# Design review: a minibinder for a Streptomyces UTRA domain

The target was a UTRA domain-containing protein from an unclassified Streptomyces.

Target sequence: ARERYATAVRTGRLYAGHEYAEIVGAQMLPAPEEVATALGVAPGDPVARRHRVNHDRDVPTATSWSWFTADVAAAAPGLLRHHRVREGTTRYVELATGRHAHTGRDWWTARLATEEERELLRLDAPAAVAEVRHLAYDTEGRALAYEVGISPAGRWTRTDEYPLGS

Starting binder, 76 residues: SREDLPRPLQTQLTLIEAQFQVDRPEGFGFGAVFGQDPEASARLRSPETQRRLRAFLLRVAREHGIDEAEVDRFLQ

All structures and binding outcomes here are predictions from modelled interfaces, and none was measured.

## Binder helix 3 and the end of helix 1

The first candidate, A42R, replaced a helix 3 alanine that had no steady contact with the target. Predicted binding held level with the reference, meaning the best design so far, here the starting binder. The arginine found no lasting partner either, which probably explains why the added length and charge mattered little. It was not kept.

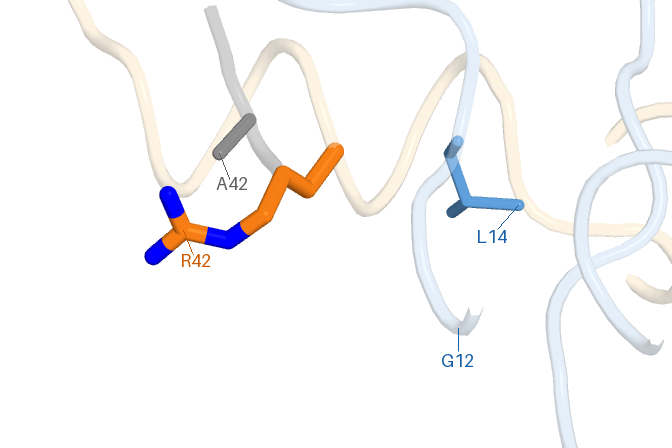
A42R near target G12 and L14, with the old side chain in gray, the new one in orange and target residues in blue. Only one of the repeated predictions is pictured each time, with dashes for its possible hydrogen bonds; a bond that most other predictions lack is treated as absent in the text.

R24K changed a helix 1 arginine that only grazed target W156. It yielded a binder predicted to be equivalent to the reference, and was set aside. The pose shifted, and the lysine lay against target W108 while binder E17 left that ring. One long, positive side chain seemed able to stand in for another.

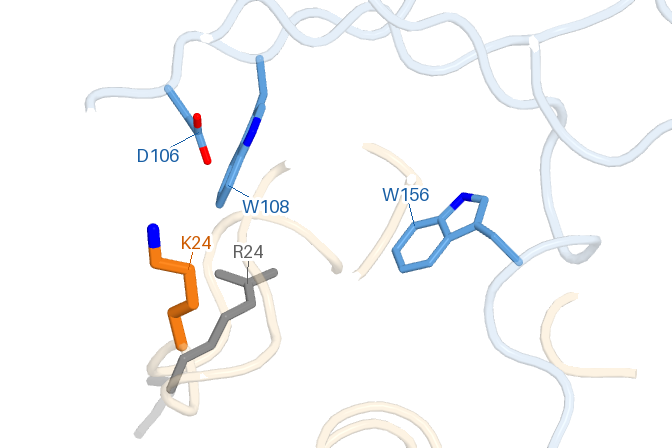
R24K with target D106, W108 and W156.

## The binder's nonpolar contacts

L5F enlarged a loop leucine that rested on target L112. Bearing this replacement, the binder was predicted to bind less strongly. The phenylalanine touched the same leucine and gained no other partner, so the contacts did not explain the decline.

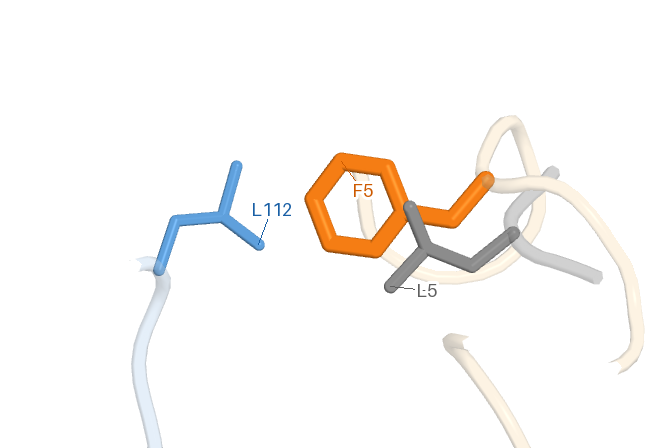
L5F beside target L112.

F20E put a charge in place of a helix 1 ring that covered target W108, A130, V132 and W156. This variant appeared, in the model, to bind less strongly than the reference. The glutamate kept only W108, and in the shifted pose binder Q50 met target T157. A carboxylate was probably a poor substitute on this nonpolar patch, since it covers less surface and is costly to remove from water.

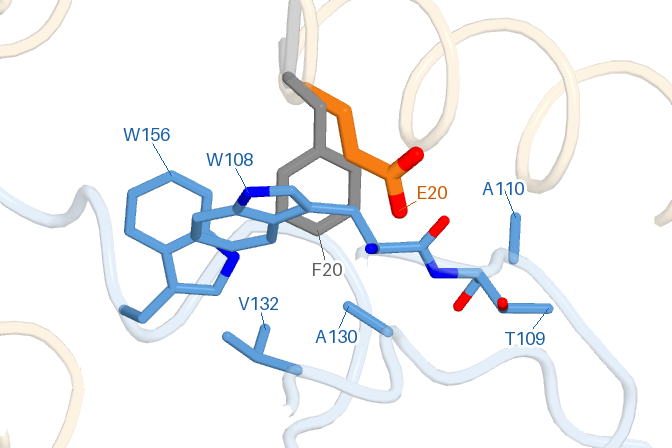
F20E with target W108, T109, A110, A130, V132 and W156.

F74I altered a helix 5 phenylalanine that lay on target A153 and G154. With it in place, predicted binding was weaker than for the reference. The isoleucine merely brushed target G154 and T157, the pose moved, and binder E17 lost target W108. Alanine and glycine leave the backbone exposed, and a flat ring likely covered it better than a shorter, branched chain. The starting binder remained the reference.

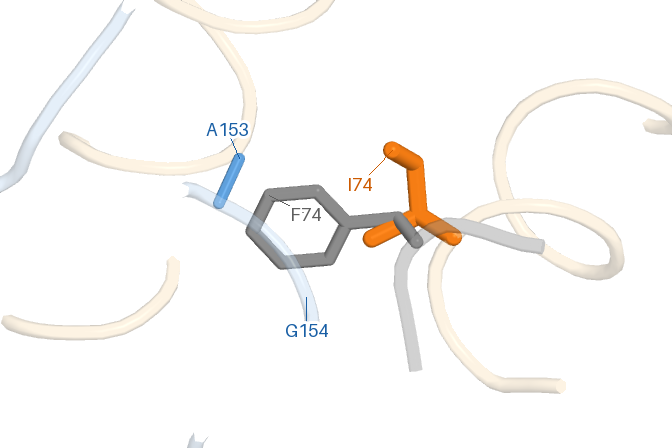
F74I beside target A153 and G154.

## Binder glutamates outside the interface

E26L replaced a helix 1 glutamate that made no stable target contact. The sequence containing it was predicted to bind more tightly and became the reference.

The leucine did not engage the target either, but the pose changed. Binder F20 gained target T109 and A110 while leaving V132, and binder D23 reached target W108. Binder E17 lost W108, and binder Q36 lost its hydrogen bond to target E147. The benefit was presumably indirect, perhaps through the way helix 1 was seated.

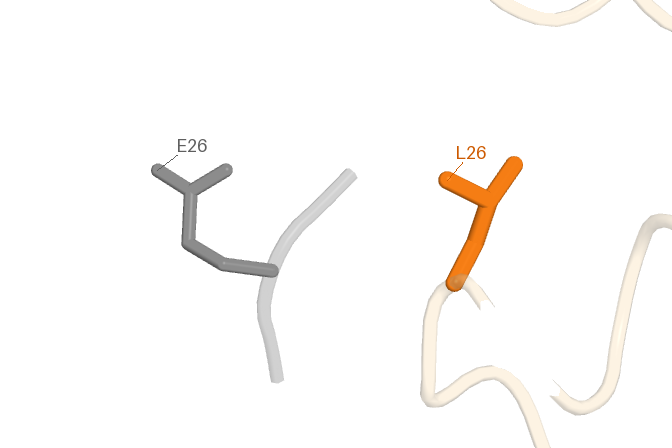
E26L, with the old binder laid onto the new pose and no target residue close enough to draw.

E70A shortened a helix 5 glutamate that also lacked a steady target partner. Predicted binding deteriorated sharply against the reference. The alanine made no lasting contact, yet the pose shifted and undid the gains of binder F20 and D23 that had come with E26L. The glutamate may have supported the binder's own fold, though the interface contacts could not establish that.

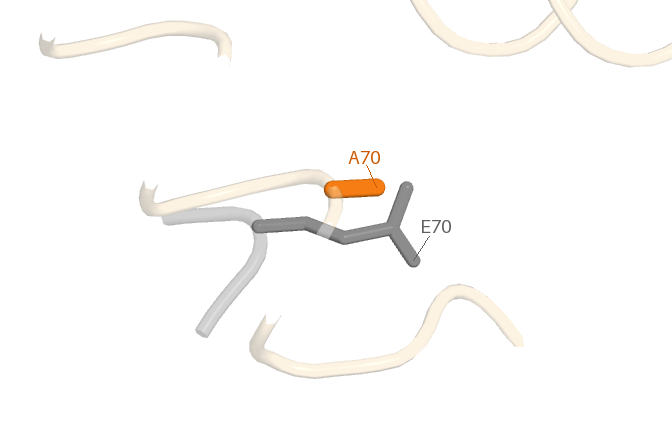
E70A, with no target residue close enough to draw.

## Helix 1 against target L112 and A128

L9I changed the branching of a binder leucine nestled among target L112, P126, A127 and A128. It yielded a far looser binder in the prediction. No reliable pose emerged, so no new contacts could be read. Isoleucine is just as nonpolar but branches nearer the backbone, suggesting that shape, or leucine's greater liking for helices, mattered here.

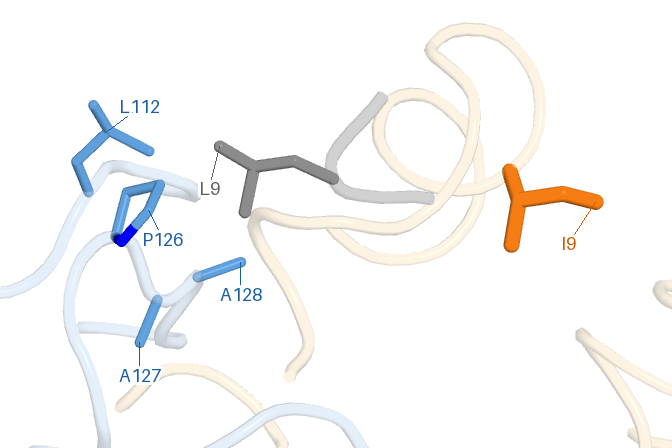
L9I laid onto the earlier design's pose, with target L112, P126, A127 and A128.

L9K+L13M replaced that same leucine along with the one a turn further on, which touched target A110, R111 and A128. Bearing both replacements, the binder was predicted to bind much less strongly, and again could not be placed with confidence. Lysine would bring charge into a nonpolar site, and methionine would alter the neighbouring fit, but their effects could not be separated. The reference still carried only E26L.

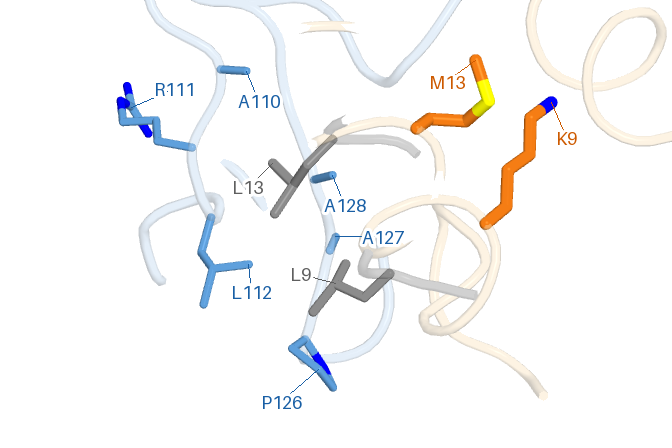
L9K+L13M laid onto the earlier design's pose, with target A110, R111, L112, P126, A127 and A128.

## Around target W108

R24N shortened the binder arginine, which in this reference lay against target W108. The variant appeared to bind far less strongly in the model. The asparagine had no steady contact, and the pose shifted. Binder F20 traded target T109 and A110 for V132, binder D23 lost W108, and binder E39 met target Y5. Since lysine had been tolerated earlier, the position likely needed length, positive charge or both, features that suit a tryptophan ring.

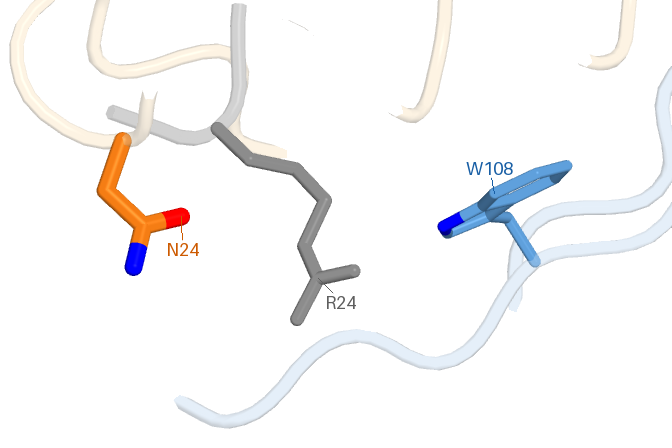
R24N beside target W108.

G29S added a side chain to a binder loop glycine in light contact with target D106 and W108. With it in place, computed binding was much weaker. The serine only skimmed D106, the pose moved, and binder R24 came off W108. The loop may have needed glycine's small size or its unusual backbone freedom.

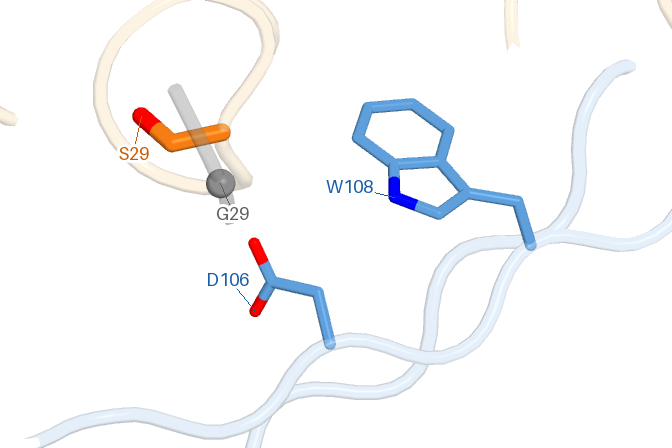
G29S with target D106 and W108.

D23L replaced a helix 1 aspartate that rested against target W108. The sequence containing it was predicted to bind more tightly, and it became the reference, now E26L+D23L. The leucine touched both W108 and target W156. Elsewhere, the backbone of binder F30 hydrogen-bonded to target D106, and binder Q50 reached target T157. A nonpolar side chain probably suited the two tryptophans better than a small, charged one that prefers water.

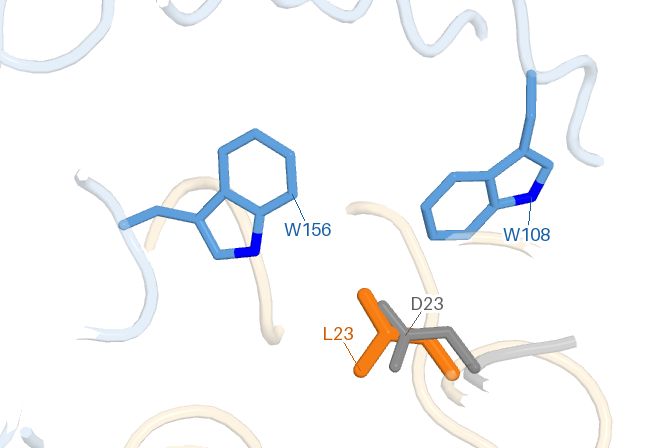
D23L with target W108 and W156.

## The face of helix 1 and the edge of helix 3

L13H put a polar ring in place of the binder leucine on target A110, R111 and A128. Predicted binding deteriorated greatly, and the model offered no trustworthy pose. Histidine probably fitted the two alanines poorly in both shape and polarity. Here, unlike in the earlier pair, a replacement at position 13 was enough on its own to cause the loss.

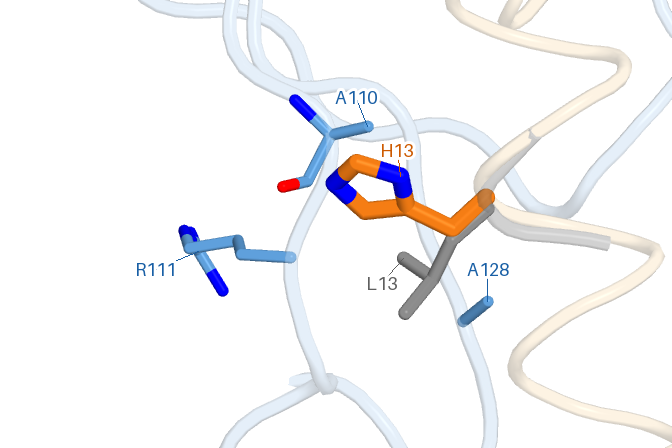
L13H laid onto the earlier design's pose, with target A110, R111 and A128.

F20Y added a hydroxyl to the binder ring that now contacted target W108, T109, A110 and A130. It yielded a binder predicted to be looser than the reference. The tyrosine kept W108 and A130 but exchanged the other two for V132 and W156. Binder R24 and V33 both lost W108. Binder Q36 gave up its hydrogen bond to target R52, forming others with S64 and the T90 backbone and touching E147. Together with F20E, this suggested that the site preferred a wholly nonpolar side chain.

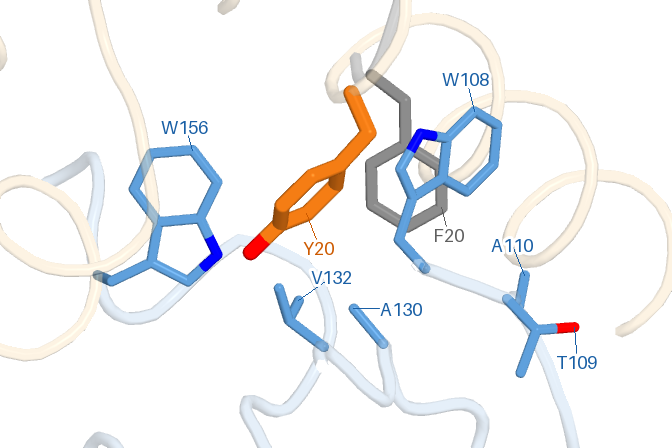
F20Y with target W108, T109, A110, A130, V132 and W156.

E39D trimmed a helix 3 glutamate with no persistent target contact. Bearing it, the binder was expected to bind with about unchanged strength, and the reference stayed as it was. The aspartate also had no steady partner, although binder Q19 lost target W156. Keeping the same charge outside the interface probably disturbed little.

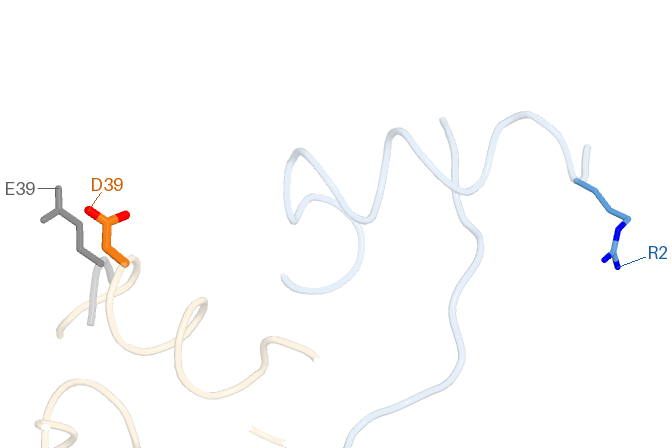
E39D near target R2.

## Around target W156, T157 and R158

L53S+L75R replaced two binder leucines. L53, in helix 4, lay on target T157, while L75, in helix 5, lightly touched target G154, T157 and R158. The variant appeared in the model to bind more strongly, and both replacements entered the reference.

The serine still touched T157, while the arginine hydrogen-bonded to the T157 backbone and lay along R158. Binder Q19 gained hydrogen bonds to T157 and the target A153 backbone. Binder F34 gained target W156, while binder I16 lost A153. The loop's exposed polar groups plausibly welcomed hydrogen-bond donors, but neither replacement was tested alone, so the gain belonged to the pair.

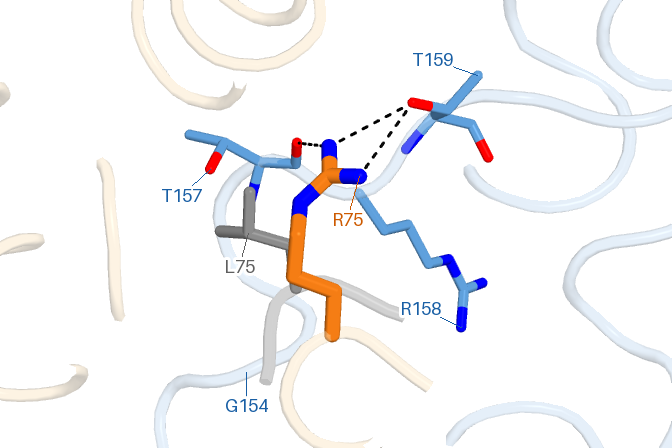
L75R with target G154, T157, R158 and T159.

F34L shrank a helix 2 phenylalanine that spanned target A62, V132, G149, I150, S151 and W156, with its backbone hydrogen-bonded to N54. With it in place, predicted binding was weaker, and it was dropped. The leucine retained only V132 and G149. Binder Q19 and S53 lost their links to target T157, and binder Q36 lost its bond to target T89. Binder I16 regained target A153, and the backbones of binder V33 and R75 bonded to target W156 and T157 respectively, evidently without compensating. Leucine was probably too small for so broad a site.

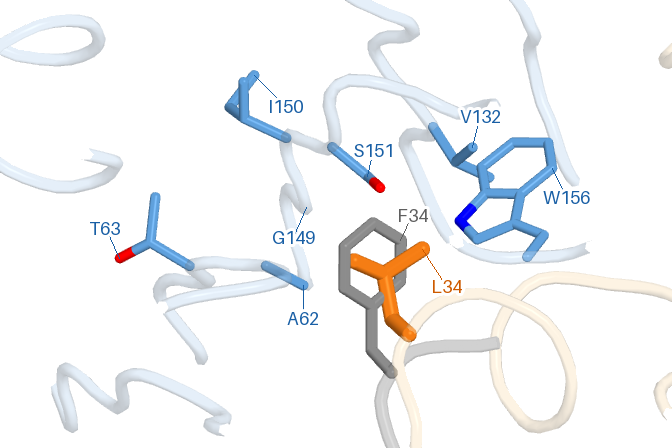
F34L with target A62, T63, V132, G149, I150, S151 and W156.

## The assembled interface

The best design carried D23L+E26L+L53S+L75R. It was predicted to bind far better than the starting binder, with a confidently modelled interface.

Final sequence: SREDLPRPLQTQLTLIEAQFQVLRPLGFGFGAVFGQDPEASARLRSPETQRRSRAFLLRVAREHGIDEAEVDRFRQ

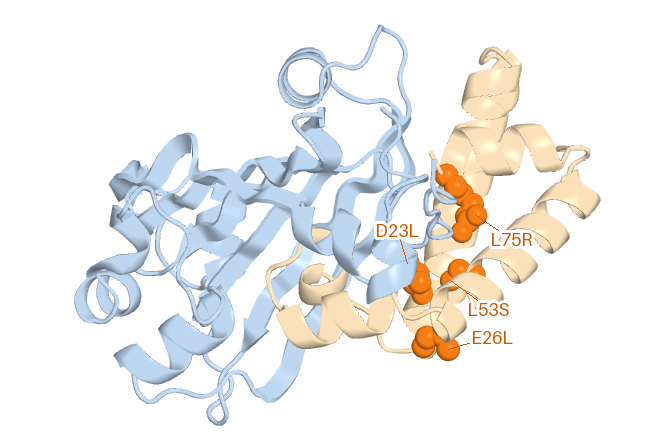
The final complex, with the target in pale blue, the binder in pale orange and the side chains that differ from the start as orange spheres.

## What this target wants from a binder

The predictions favored a nonpolar helix 1 face across the target's strands. That meant leucine at binder position 9 against target L112 and P126, leucine at 13 against A110 and A128, and phenylalanine at 20 against W108 and A130. Near the target's tryptophans, they favored leucine at 23, a long positive side chain at 24 and glycine at 29. Phenylalanine did better than smaller nonpolar residues at 34, over target V132 and G149, and at 74, over G154. Binder I16, F30 and V33 also contributed packing but were never varied.

At the polar rim, the predictions favored serine at 53 together with arginine at 75, beside target T157 and R158. Binder Q12, Q19 and Q36 supplied hydrogen bonds, and binder R45 formed a salt bridge with target E19, though none was tested by replacement.

The models argued against polar groups at binder positions 13 and 20, isoleucine at 9, a bulkier ring at 5 and asparagine at 24. Positions outside the interface also needed care: the replacements at 39 and 42 changed little, but predicted binding favored leucine at 26 and strongly favored keeping glutamate over alanine at 70.